# Mutants of an antibody Fv against a YcfA family protein

Target, a YcfA family protein from Hyphomicrobiales: MPNLTAKELVRALERAGFVFQRQKGSHATFRHPETKRTTVVPFHSGDIKRPLLKMILLQAGLTEDDFVKFL

Starting Fv, numbered sequentially along each chain: VH: QVQLQQSGPRLVRPSQTLSLTCAISGDSISNNENFWSWIRQSPSRGLEWLGRTLVKHPSLNKYAVSVESRITVNPDTSRNQFTLQLNSVTPEDTALYYCARLGGEEDEENHFDYWGQGTLVTVSS VL: QSALTQPASVSGSPGQSITISCTGTSSNIGGGYSVHWYQQHPDKAPKVLLYEDSKRASGVSSRFSGSKSGNTASLTISGLQAEDQADYHCQSRDDYGNDVFGGGTKLTVL

The predicted pose of the binder on its target:
């Protein structure tokens, strides 16, 4: 799994059917309208670290194998 | 204190482009925490959201379906302002146009917390 | 029409309590999206009154309160005062990422 920017992660989530819902500070919530799952993406500078990426995917209900298909 | 100051022409001919500017003070247009938005108001339709933009993450930009083929919102980071361009206007685009910040404090969900003073634009031949 | 339904007008006398409803669908309010409320006096821009269903913006009197259940949000104004005479607008988000507004309610204080 390559290092990802917030922009790359958001694009992949959108391809997976997630829609931007709301933002608090620099944290954006995305929601899948069919599954009702939500996940939160921080818009800080720098790449998304692996432990955070794994938590984001877990909350989204995505495996790494599924997620790679949307990169 | 955050203030949004609008400017632009108040009369536009049909088929031309409506162009309005919103100048920001008390915040940066490039602030990742806040979206910059346009909303218009008419007696028949009430408040109508037109779109929102986020300079550092344009993939989150969103425009209302009713105008998405005709609307452009351009940030100008050097002047700390953003413009609305609405192409091919008709009399149905006559409205009071507002710019607004979709923002809030760190622990607040974004809401339209600061609004410009409004610009009444008439589209008429 | 507006994505969210509000009564066109509501009236009350000083000292009374009134409630303004805002009804959406399962794709907006009913989908779990927050509702925000804006107050607009004549010839003025709207200003935020409540956000996240029930939180008051800075400087807003505790006479203003909000609630949400199912597809419907409510704004309640207790101890009605003359300066409360204004238009009130609800706003939410939908499943498609749009910001959506109600049609607005004109409150008259008699």
């Amino acid at each position: 799994m390559p290092n990802l920017t917030a922009k790359e992660l958001v694009r992949a989530l959108e391809r997976a059917g997630f829609v931007f819902q709301r933002q608090k500070g620099s944290h954006a919530t995305f929601r899948h309208p069919e599954t009702k799952r939500t996940t939160v993406v921080p818009f800080h500078s720098g790449d998304i670290k692996r432990p955070l990426l794994k938590m984001i995917l877990l909350q989204a209900g995505l495996t790494e194998d599924d997620f790679v298909k949307f990169l | 204190q955050v203030q949004l100051q609008q400017s632009g022409p108040r009369l536009v001919r049909p088929s031309q482009t409506l162009s309005l500017t919103c100048a920001i003070s008390g915040d940066s247009i490039s602030n990742n925490e806040n979206f910059w938005s346009w909303i218009r108001q008419s007696p028949s339709r009430g408040l109508e959201w037109l779109g929102r933009t986020l300079v550092k993450h344009p993939s989150l930009n969103k425009y209302a379906v009713s105008v998405e083929s005709r609307i452009t919102v351009n940030p100008d980071t050097s002047r700390n302002q953003f413009t609305l361009q609405l192409n091919s206007v008709t009399p149905e685009d006559t409205a009071l146009y507002y710019c607004a910040r979709l923002g809030g404090e760190e622990d607040e969900e974004n809401h339209f917390d600061y609004w410009g003073q409004g610009t009444l634009v008439t589209v008429s031949s | 029409q507006s994505a969210l339904t509000q009564p066109a007008s509501v009236s009350g006398s000083p000292g009374q309590s009134i409630t303004i409803s805002c009804t959406g669908t399962s794709s907006n309010i009913g989908g779990g999206y927050s509702v925000h409320w804006y107050q607009q006096h004549p010839d003025k821009a709207p200003k935020v009154l409540l956000y996240e269903d029930s939180k008051r913006a800075s400087g807003v009197s505790s006479r203003f309160s909000g609630s949400k259940s199912g597809n419907t949000a409510s704004l309640t104004i207790s101890g009605l005062q003359a300066e409360d005479q204004a238009d009130y607008h609800c706003q939410s988000r939908d499943d498609y990422g749009n910001d959506v507004f109600g049609g607005g309610t004109k409150l008259t204080v008699l």

All complexes described here were modelled, and the binding outcomes are predictions drawn from them, not measurements.

## The heavy-chain loops

The first mutant carried heavy-chain E109L, in CDR-H3. Glu109 lay against target Arg22 and Lys24 and formed a salt bridge with the arginine. If this mutation were made, binding would probably be severely compromised. The mutant could not be placed reliably on the target, so there were no new contacts to interpret. A hydrophobic leucine was presumably a poor neighbour for these basic side chains. The starting design was retained.

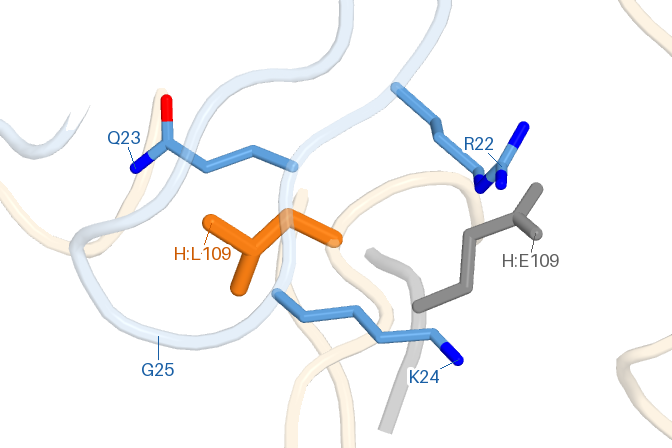
Heavy-chain E109L laid onto the earlier design's pose, with the old side chain in gray, the new one in orange, and target Arg22, Gln23, Lys24 and Gly25 in blue. These views use one predicted model apiece and draw its polar contacts as dashes; the discussion ignores those that don't recur across predictions.

Heavy-chain H57F replaced a CDR-H2 histidine that rested on target Phe43. With this mutation, binding rose, per the model. Phe57 kept that contact and also reached Ala6 and Lys7 on a target helix. Nearby, heavy-chain Ser59 gained a hydrogen bond to target Glu14, and heavy-chain Leu60 met target Val10. The larger, less polar ring probably seated the loop better against the helix. That apparently outweighed the loss of the heavy-chain Glu109 salt bridge and of the contact between heavy-chain Phe35 and target Gln23. H57F was carried forward.

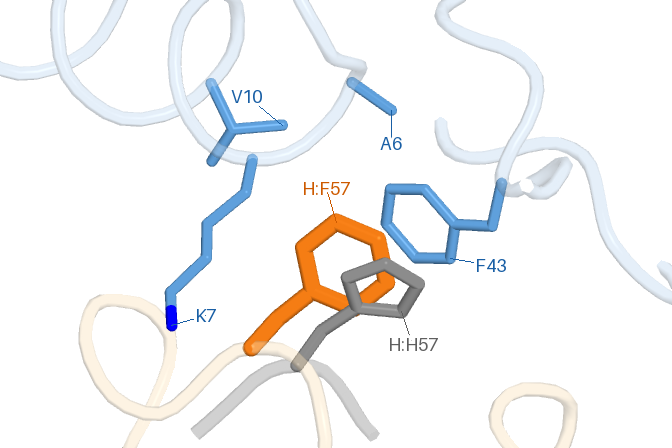
Heavy-chain H57F with target Ala6, Lys7, Val10 and Phe43.

Heavy-chain N32I altered CDR-H1, where Asn32 hydrogen-bonded to the backbone of target Phe43 and, through its own backbone, to target Gln23. The mutant was predicted to bind more avidly than the best design so far. Ile32 preserved the Gln23 bond and exchanged the bond to Phe43 for packing against it, which suggested that this patch rewarded nonpolar contact. Light-chain Arg93 also picked up target Phe20, while light-chain Tyr33 stopped packing against target Arg31. N32I was kept alongside H57F.

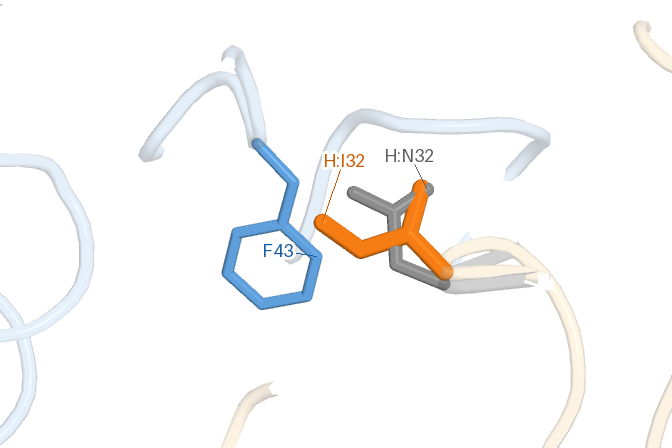
Heavy-chain N32I beside target Phe43.

Heavy-chain D107P changed a CDR-H3 aspartate that only grazed target Lys24. For this mutant, predicted affinity declined sharply. The backbones of heavy-chain Pro107 and Glu108 bonded to target Arg22, but heavy-chain Glu109 lost its hold on that residue and heavy-chain Arg52 left target Phe20. Proline restricts the backbone and lacks an amide hydrogen, so it may have forced the loop into a less suitable shape. The mutation was dropped.

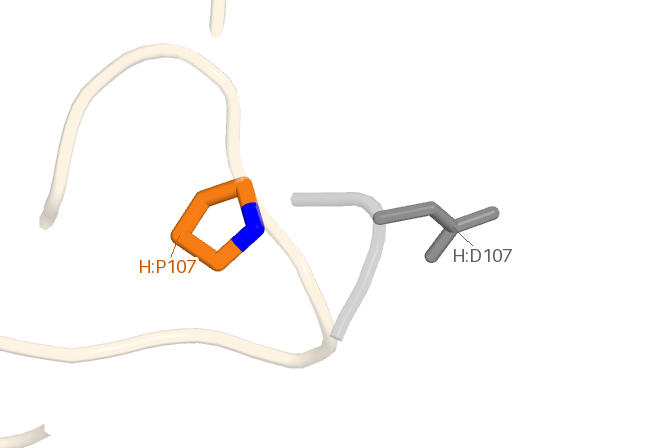
Heavy-chain D107P, with the old binder laid onto the new pose.

Heavy-chain E33R reversed the charge of a CDR-H1 residue lying against Gly25 and Ser26 in a target loop. With this mutation in place, binding would probably be improved. Arg33 touched only Gly25, and light-chain Arg93 lost its packing against target Gln21. However, the side chain of heavy-chain Asn110 gained a hydrogen bond to the backbone of target Gln23. The benefit may therefore have been indirect, with arginine helping CDR-H3 settle against the target strand. E33R joined H57F and N32I in the best design so far.

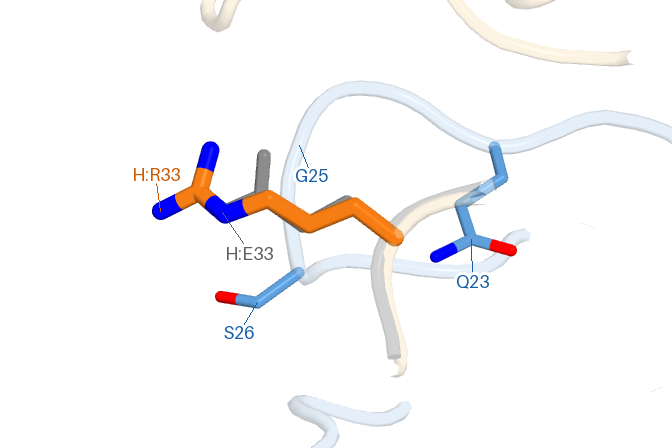
Heavy-chain E33R with target Gln23, Gly25 and Ser26.

## Around target Arg31 and the Gln21 to Ser26 segment

Light-chain D95Y, in CDR-L3, replaced an aspartate that formed a salt bridge with target Arg31 and touched target Pro33. When it was tried, modelled binding held steady. Tyr95 stayed against Pro33 without the salt bridge, and light-chain Tyr33 switched from hydrogen bonding with Arg31 to packing against it. Either the charge pair contributed little, as is common for exposed salt bridges, or the packing made up for it. Asp95 was retained.

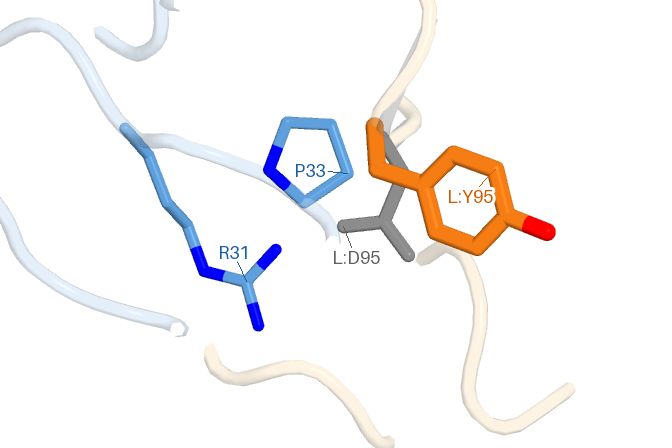
Light-chain D95Y with target Arg31 and Pro33.

Heavy-chain R33F put an aromatic ring in place of the arginine resting on target Gly25. This mutant was expected to bind far less avidly than the best design so far. Phe33 covered both Gly25 and Ser26 of the target, but heavy-chain Asn110 lost its side-chain bond to the target Gln23 backbone. Extra packing at this loop seemed a poor substitute for the arrangement that arginine supported, and Arg33 stayed.

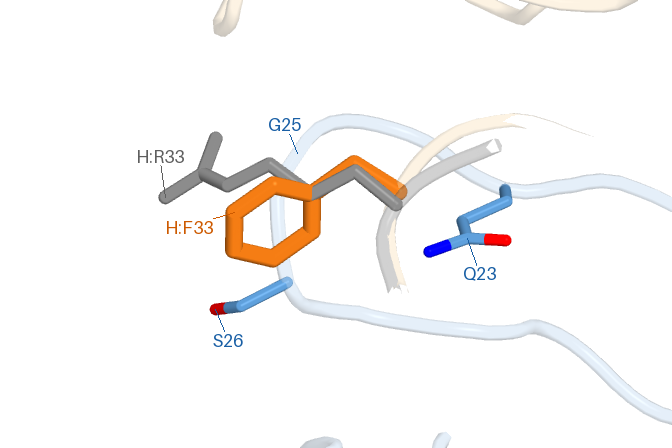
Heavy-chain R33F near target Gln23, Gly25 and Ser26.

Light-chain Y33N shortened a CDR-L1 residue that leaned on target Gln21 and hydrogen-bonded to target Arg31. Computed affinity was essentially unchanged. Asn33 formed a hydrogen bond to Gln21, while the backbone of light-chain Gly31 bonded to Arg31. Light-chain Asp95 left target Pro33 and gained a salt bridge with target Lys36. The polar contacts here appeared able to rearrange and absorb the loss of the ring. The mutation was not adopted.

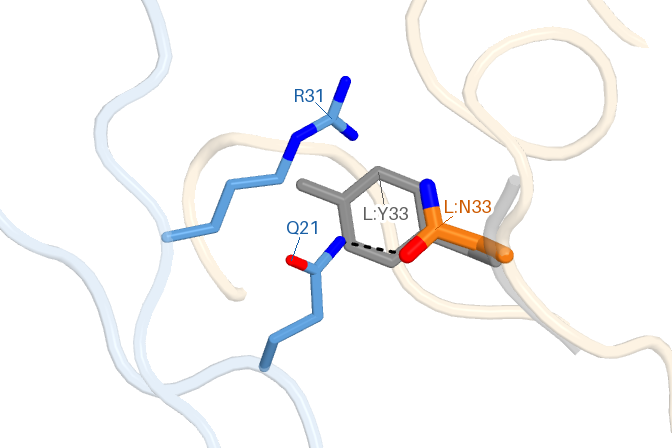
Light-chain Y33N with target Gln21 and Arg31.

Heavy-chain E109D kept the charge but removed a methylene from the glutamate, which at this stage lay along target Arg22. Were this change made, binding would probably be compromised. Asp109 formed salt bridges with target Arg22 and Lys24, but no longer packed against the arginine. Taken with the leucine mutant, this suggested that the site needed glutamate's length as well as its polarity. New charge pairs may not have repaid the cost of shedding water. Glu109 remained.

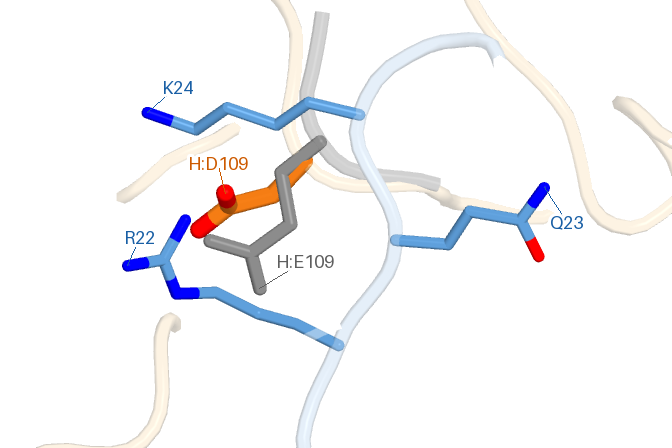
Heavy-chain E109D with target Arg22, Gln23 and Lys24.

Heavy-chain D107W placed a bulky indole where aspartate had just brushed target Lys24. Binding dropped, according to the model. Trp107 made the same marginal contact and nothing shifted elsewhere, so the contacts did not explain the result. Since proline had also fared badly, aspartate may have mattered for the shape of the loop or for its charge near a basic stretch of the target. It was left in place.

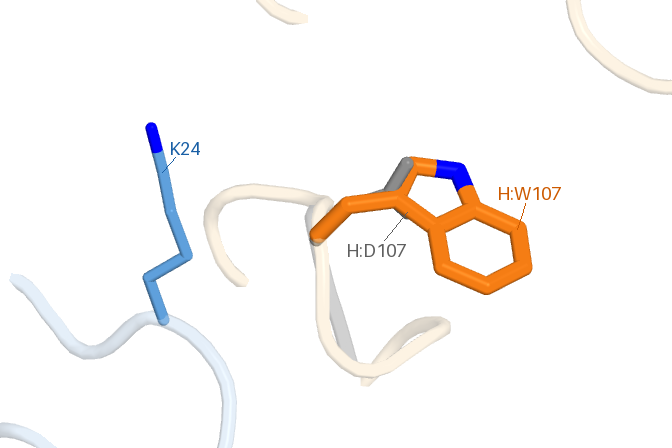
Heavy-chain D107W near target Lys24.

Light-chain D95L substituted an aliphatic side chain for the aspartate that paired with target Arg31 and rested on target Pro33. The mutant was predicted to bind about as well as the best design so far. Leu95 kept only the proline contact, while Arg31 gained a bond from the light-chain Gly31 backbone and packing from light-chain Tyr33. As with tyrosine at this position, the salt bridge looked dispensable. D95L was not carried forward.

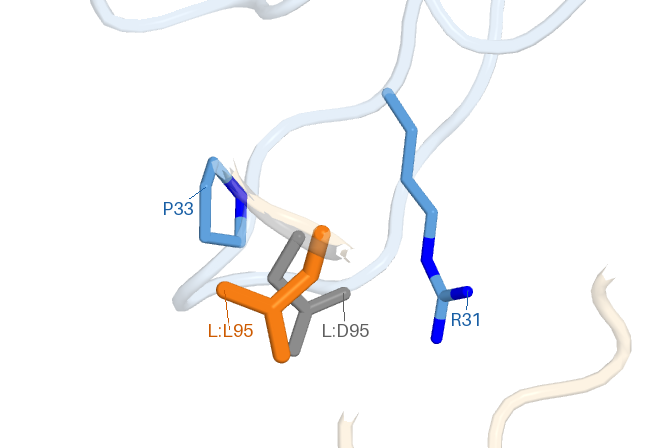
Light-chain D95L beside target Arg31 and Pro33.

## CDR-H2 and the target helix

Heavy-chain K56Q removed a positive charge from a CDR-H2 position that made only glancing contact with target Lys7. For this mutant, predicted affinity held steady. Gln56 hydrogen-bonded to Lys7 through its backbone, and light-chain Gly31 and Tyr33 added contacts with target Arg31. The original lysines had probably repelled each other too weakly for their separation of charge to be an issue. Lys56 was kept.

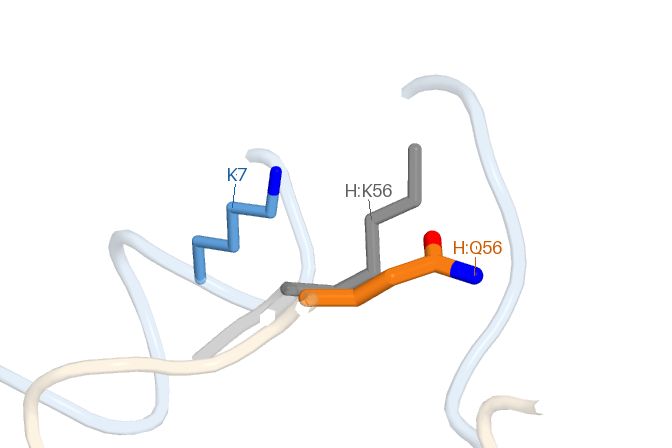
Heavy-chain K56Q with target Lys7.

Heavy-chain S59R introduced a long, basic side chain where serine hydrogen-bonded to target Glu14. If it were made, binding would probably be unaffected. Arg59 formed a salt bridge with Glu14 and packed against both it and target Arg11, which brought like charges close together. Heavy-chain Leu60 also slipped off target Val10. The gains and costs plausibly cancelled, and Ser59 stayed.

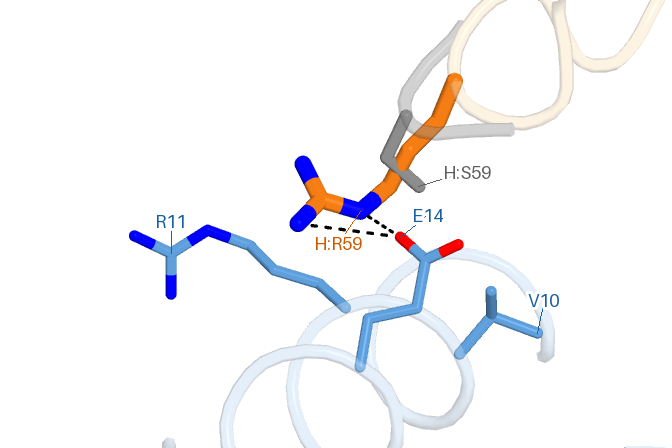
Heavy-chain S59R with target Val10, Arg11 and Glu14.

## Hydrogen bonds at target Gln23 and Glu14

Heavy-chain R33N exchanged the arginine against target Gly25 for a short, neutral amide. Binding fell steeply, per the model. Asn33 still touched Gly25, bonded to the backbone of target Ser26, and used its own backbone to bond to target Gln23. Yet the side-chain bond from heavy-chain Asn110 to Gln23 disappeared, as it had with phenylalanine. The new local bonds apparently could not replace what arginine provided, and the mutant was set aside.

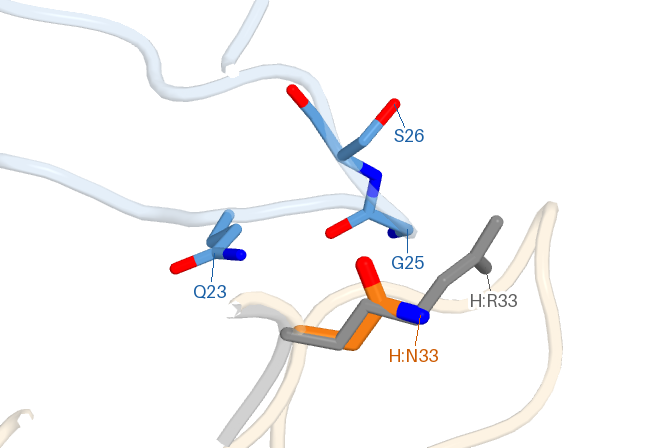
Heavy-chain R33N with target Gln23, Gly25 and Ser26.

Heavy-chain N110H changed the CDR-H3 asparagine itself, which packed against target Gln23 and bonded to that residue's backbone through both its main chain and its side chain. The mutant was expected to bind much less avidly than the best design so far. His110 retained the packing and the main-chain bond but lost the side-chain bond. Backbone bonds from heavy-chain Ile32 to target Gln23 and from heavy-chain Glu106 to target Gly25 also broke. The bulkier ring probably disturbed a closely fitted network spanning both loops. Asn110 was retained.

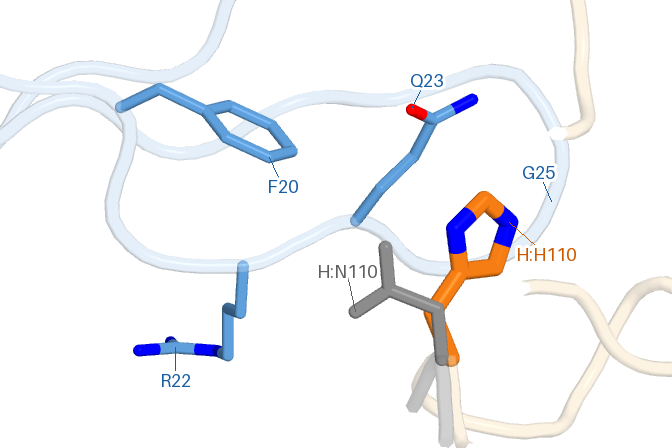
Heavy-chain N110H with target Phe20, Arg22, Gln23 and Gly25.

Heavy-chain S59I put a branched hydrocarbon in place of the serine bonded to target Glu14. The computed affinity declined. Ile59 lay against target Val10 and Arg11 but offered Glu14 no partner, and heavy-chain Leu60 lost contact with Val10. Arginine had caused the same Leu60 loss without a net penalty while still engaging Glu14, so the missing polar interaction was the likelier cause. The mutation was discarded.

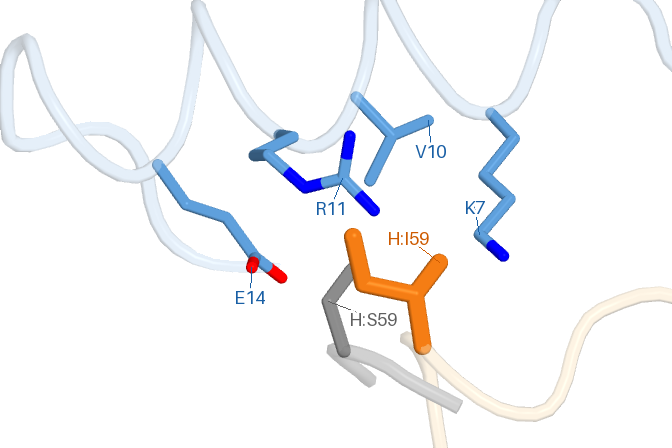
Heavy-chain S59I with target Lys7, Val10, Arg11 and Glu14.

Heavy-chain R33H placed a mostly neutral imidazole where arginine met target Gly25. With this substitution, binding would probably be greatly compromised. His33 touched target Gly25 and Ser26, and heavy-chain Glu109 regained its salt bridge with target Arg22, but heavy-chain Asn110 again lost its side-chain bond to target Gln23. Of the residues tried at this position, only arginine came with that bond, which may explain its advantage. Arg33 was kept.

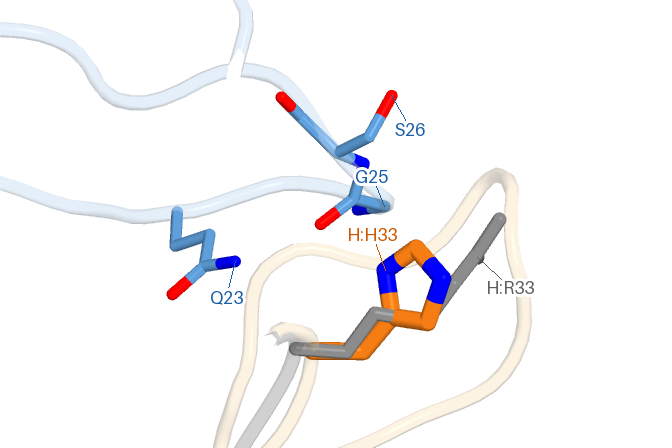
Heavy-chain R33H beside target Gln23, Gly25 and Ser26.

## The whole interface

The best design overall carried heavy-chain N32I+E33R+H57F with an unchanged light chain, and it was predicted to bind far better than the starting Fv.

Final sequence: VH: QVQLQQSGPRLVRPSQTLSLTCAISGDSISNIRNFWSWIRQSPSRGLEWLGRTLVKFPSLNKYAVSVESRITVNPDTSRNQFTLQLNSVTPEDTALYYCARLGGEEDEENHFDYWGQGTLVTVSS VL: QSALTQPASVSGSPGQSITISCTGTSSNIGGGYSVHWYQQHPDKAPKVLLYEDSKRASGVSSRFSGSKSGNTASLTISGLQAEDQADYHCQSRDDYGNDVFGGGTKLTVL

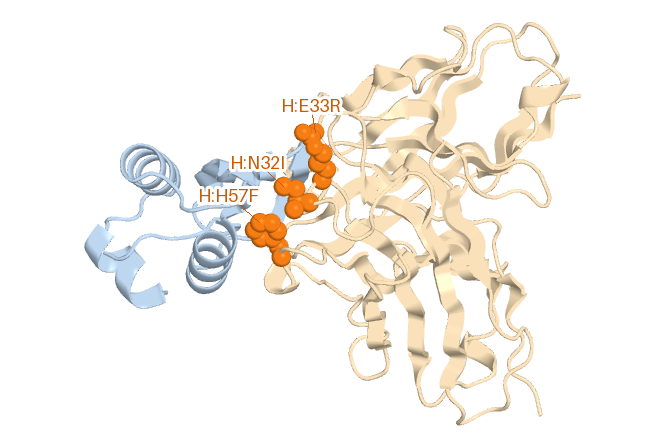
The final complex, with the target in pale blue, the binder in pale orange, and the side chains of heavy-chain N32I+E33R+H57F as orange spheres.

The predictions favored hydrophobic side chains around target Phe43 and the adjoining helix: isoleucine at heavy-chain position 32 and phenylalanine at 57, alongside Leu60. Heavy-chain position 59 did best with a polar partner for target Glu14, either serine or arginine.

Along target Arg22 to Gly25, they favored a precise polar fit. This meant heavy-chain Asn110 bonding to the target Gln23 backbone, heavy-chain Arg33 apparently supporting that bond, heavy-chain Glu109 lying along target Arg22, and aspartate at heavy-chain position 107. Light-chain positions 33 and 95 and heavy-chain position 56 tolerated the substitutions tried but gained nothing from them.

The changes to avoid, by these predictions, were all in the heavy chain: replacing Arg33, putting histidine at 110, shortening Glu109 or making it nonpolar, placing proline or tryptophan at 107, and putting isoleucine at 59. Added salt bridges or packing did not rescue predicted binding in mutants that disturbed the hydrogen bonds at target Gln23.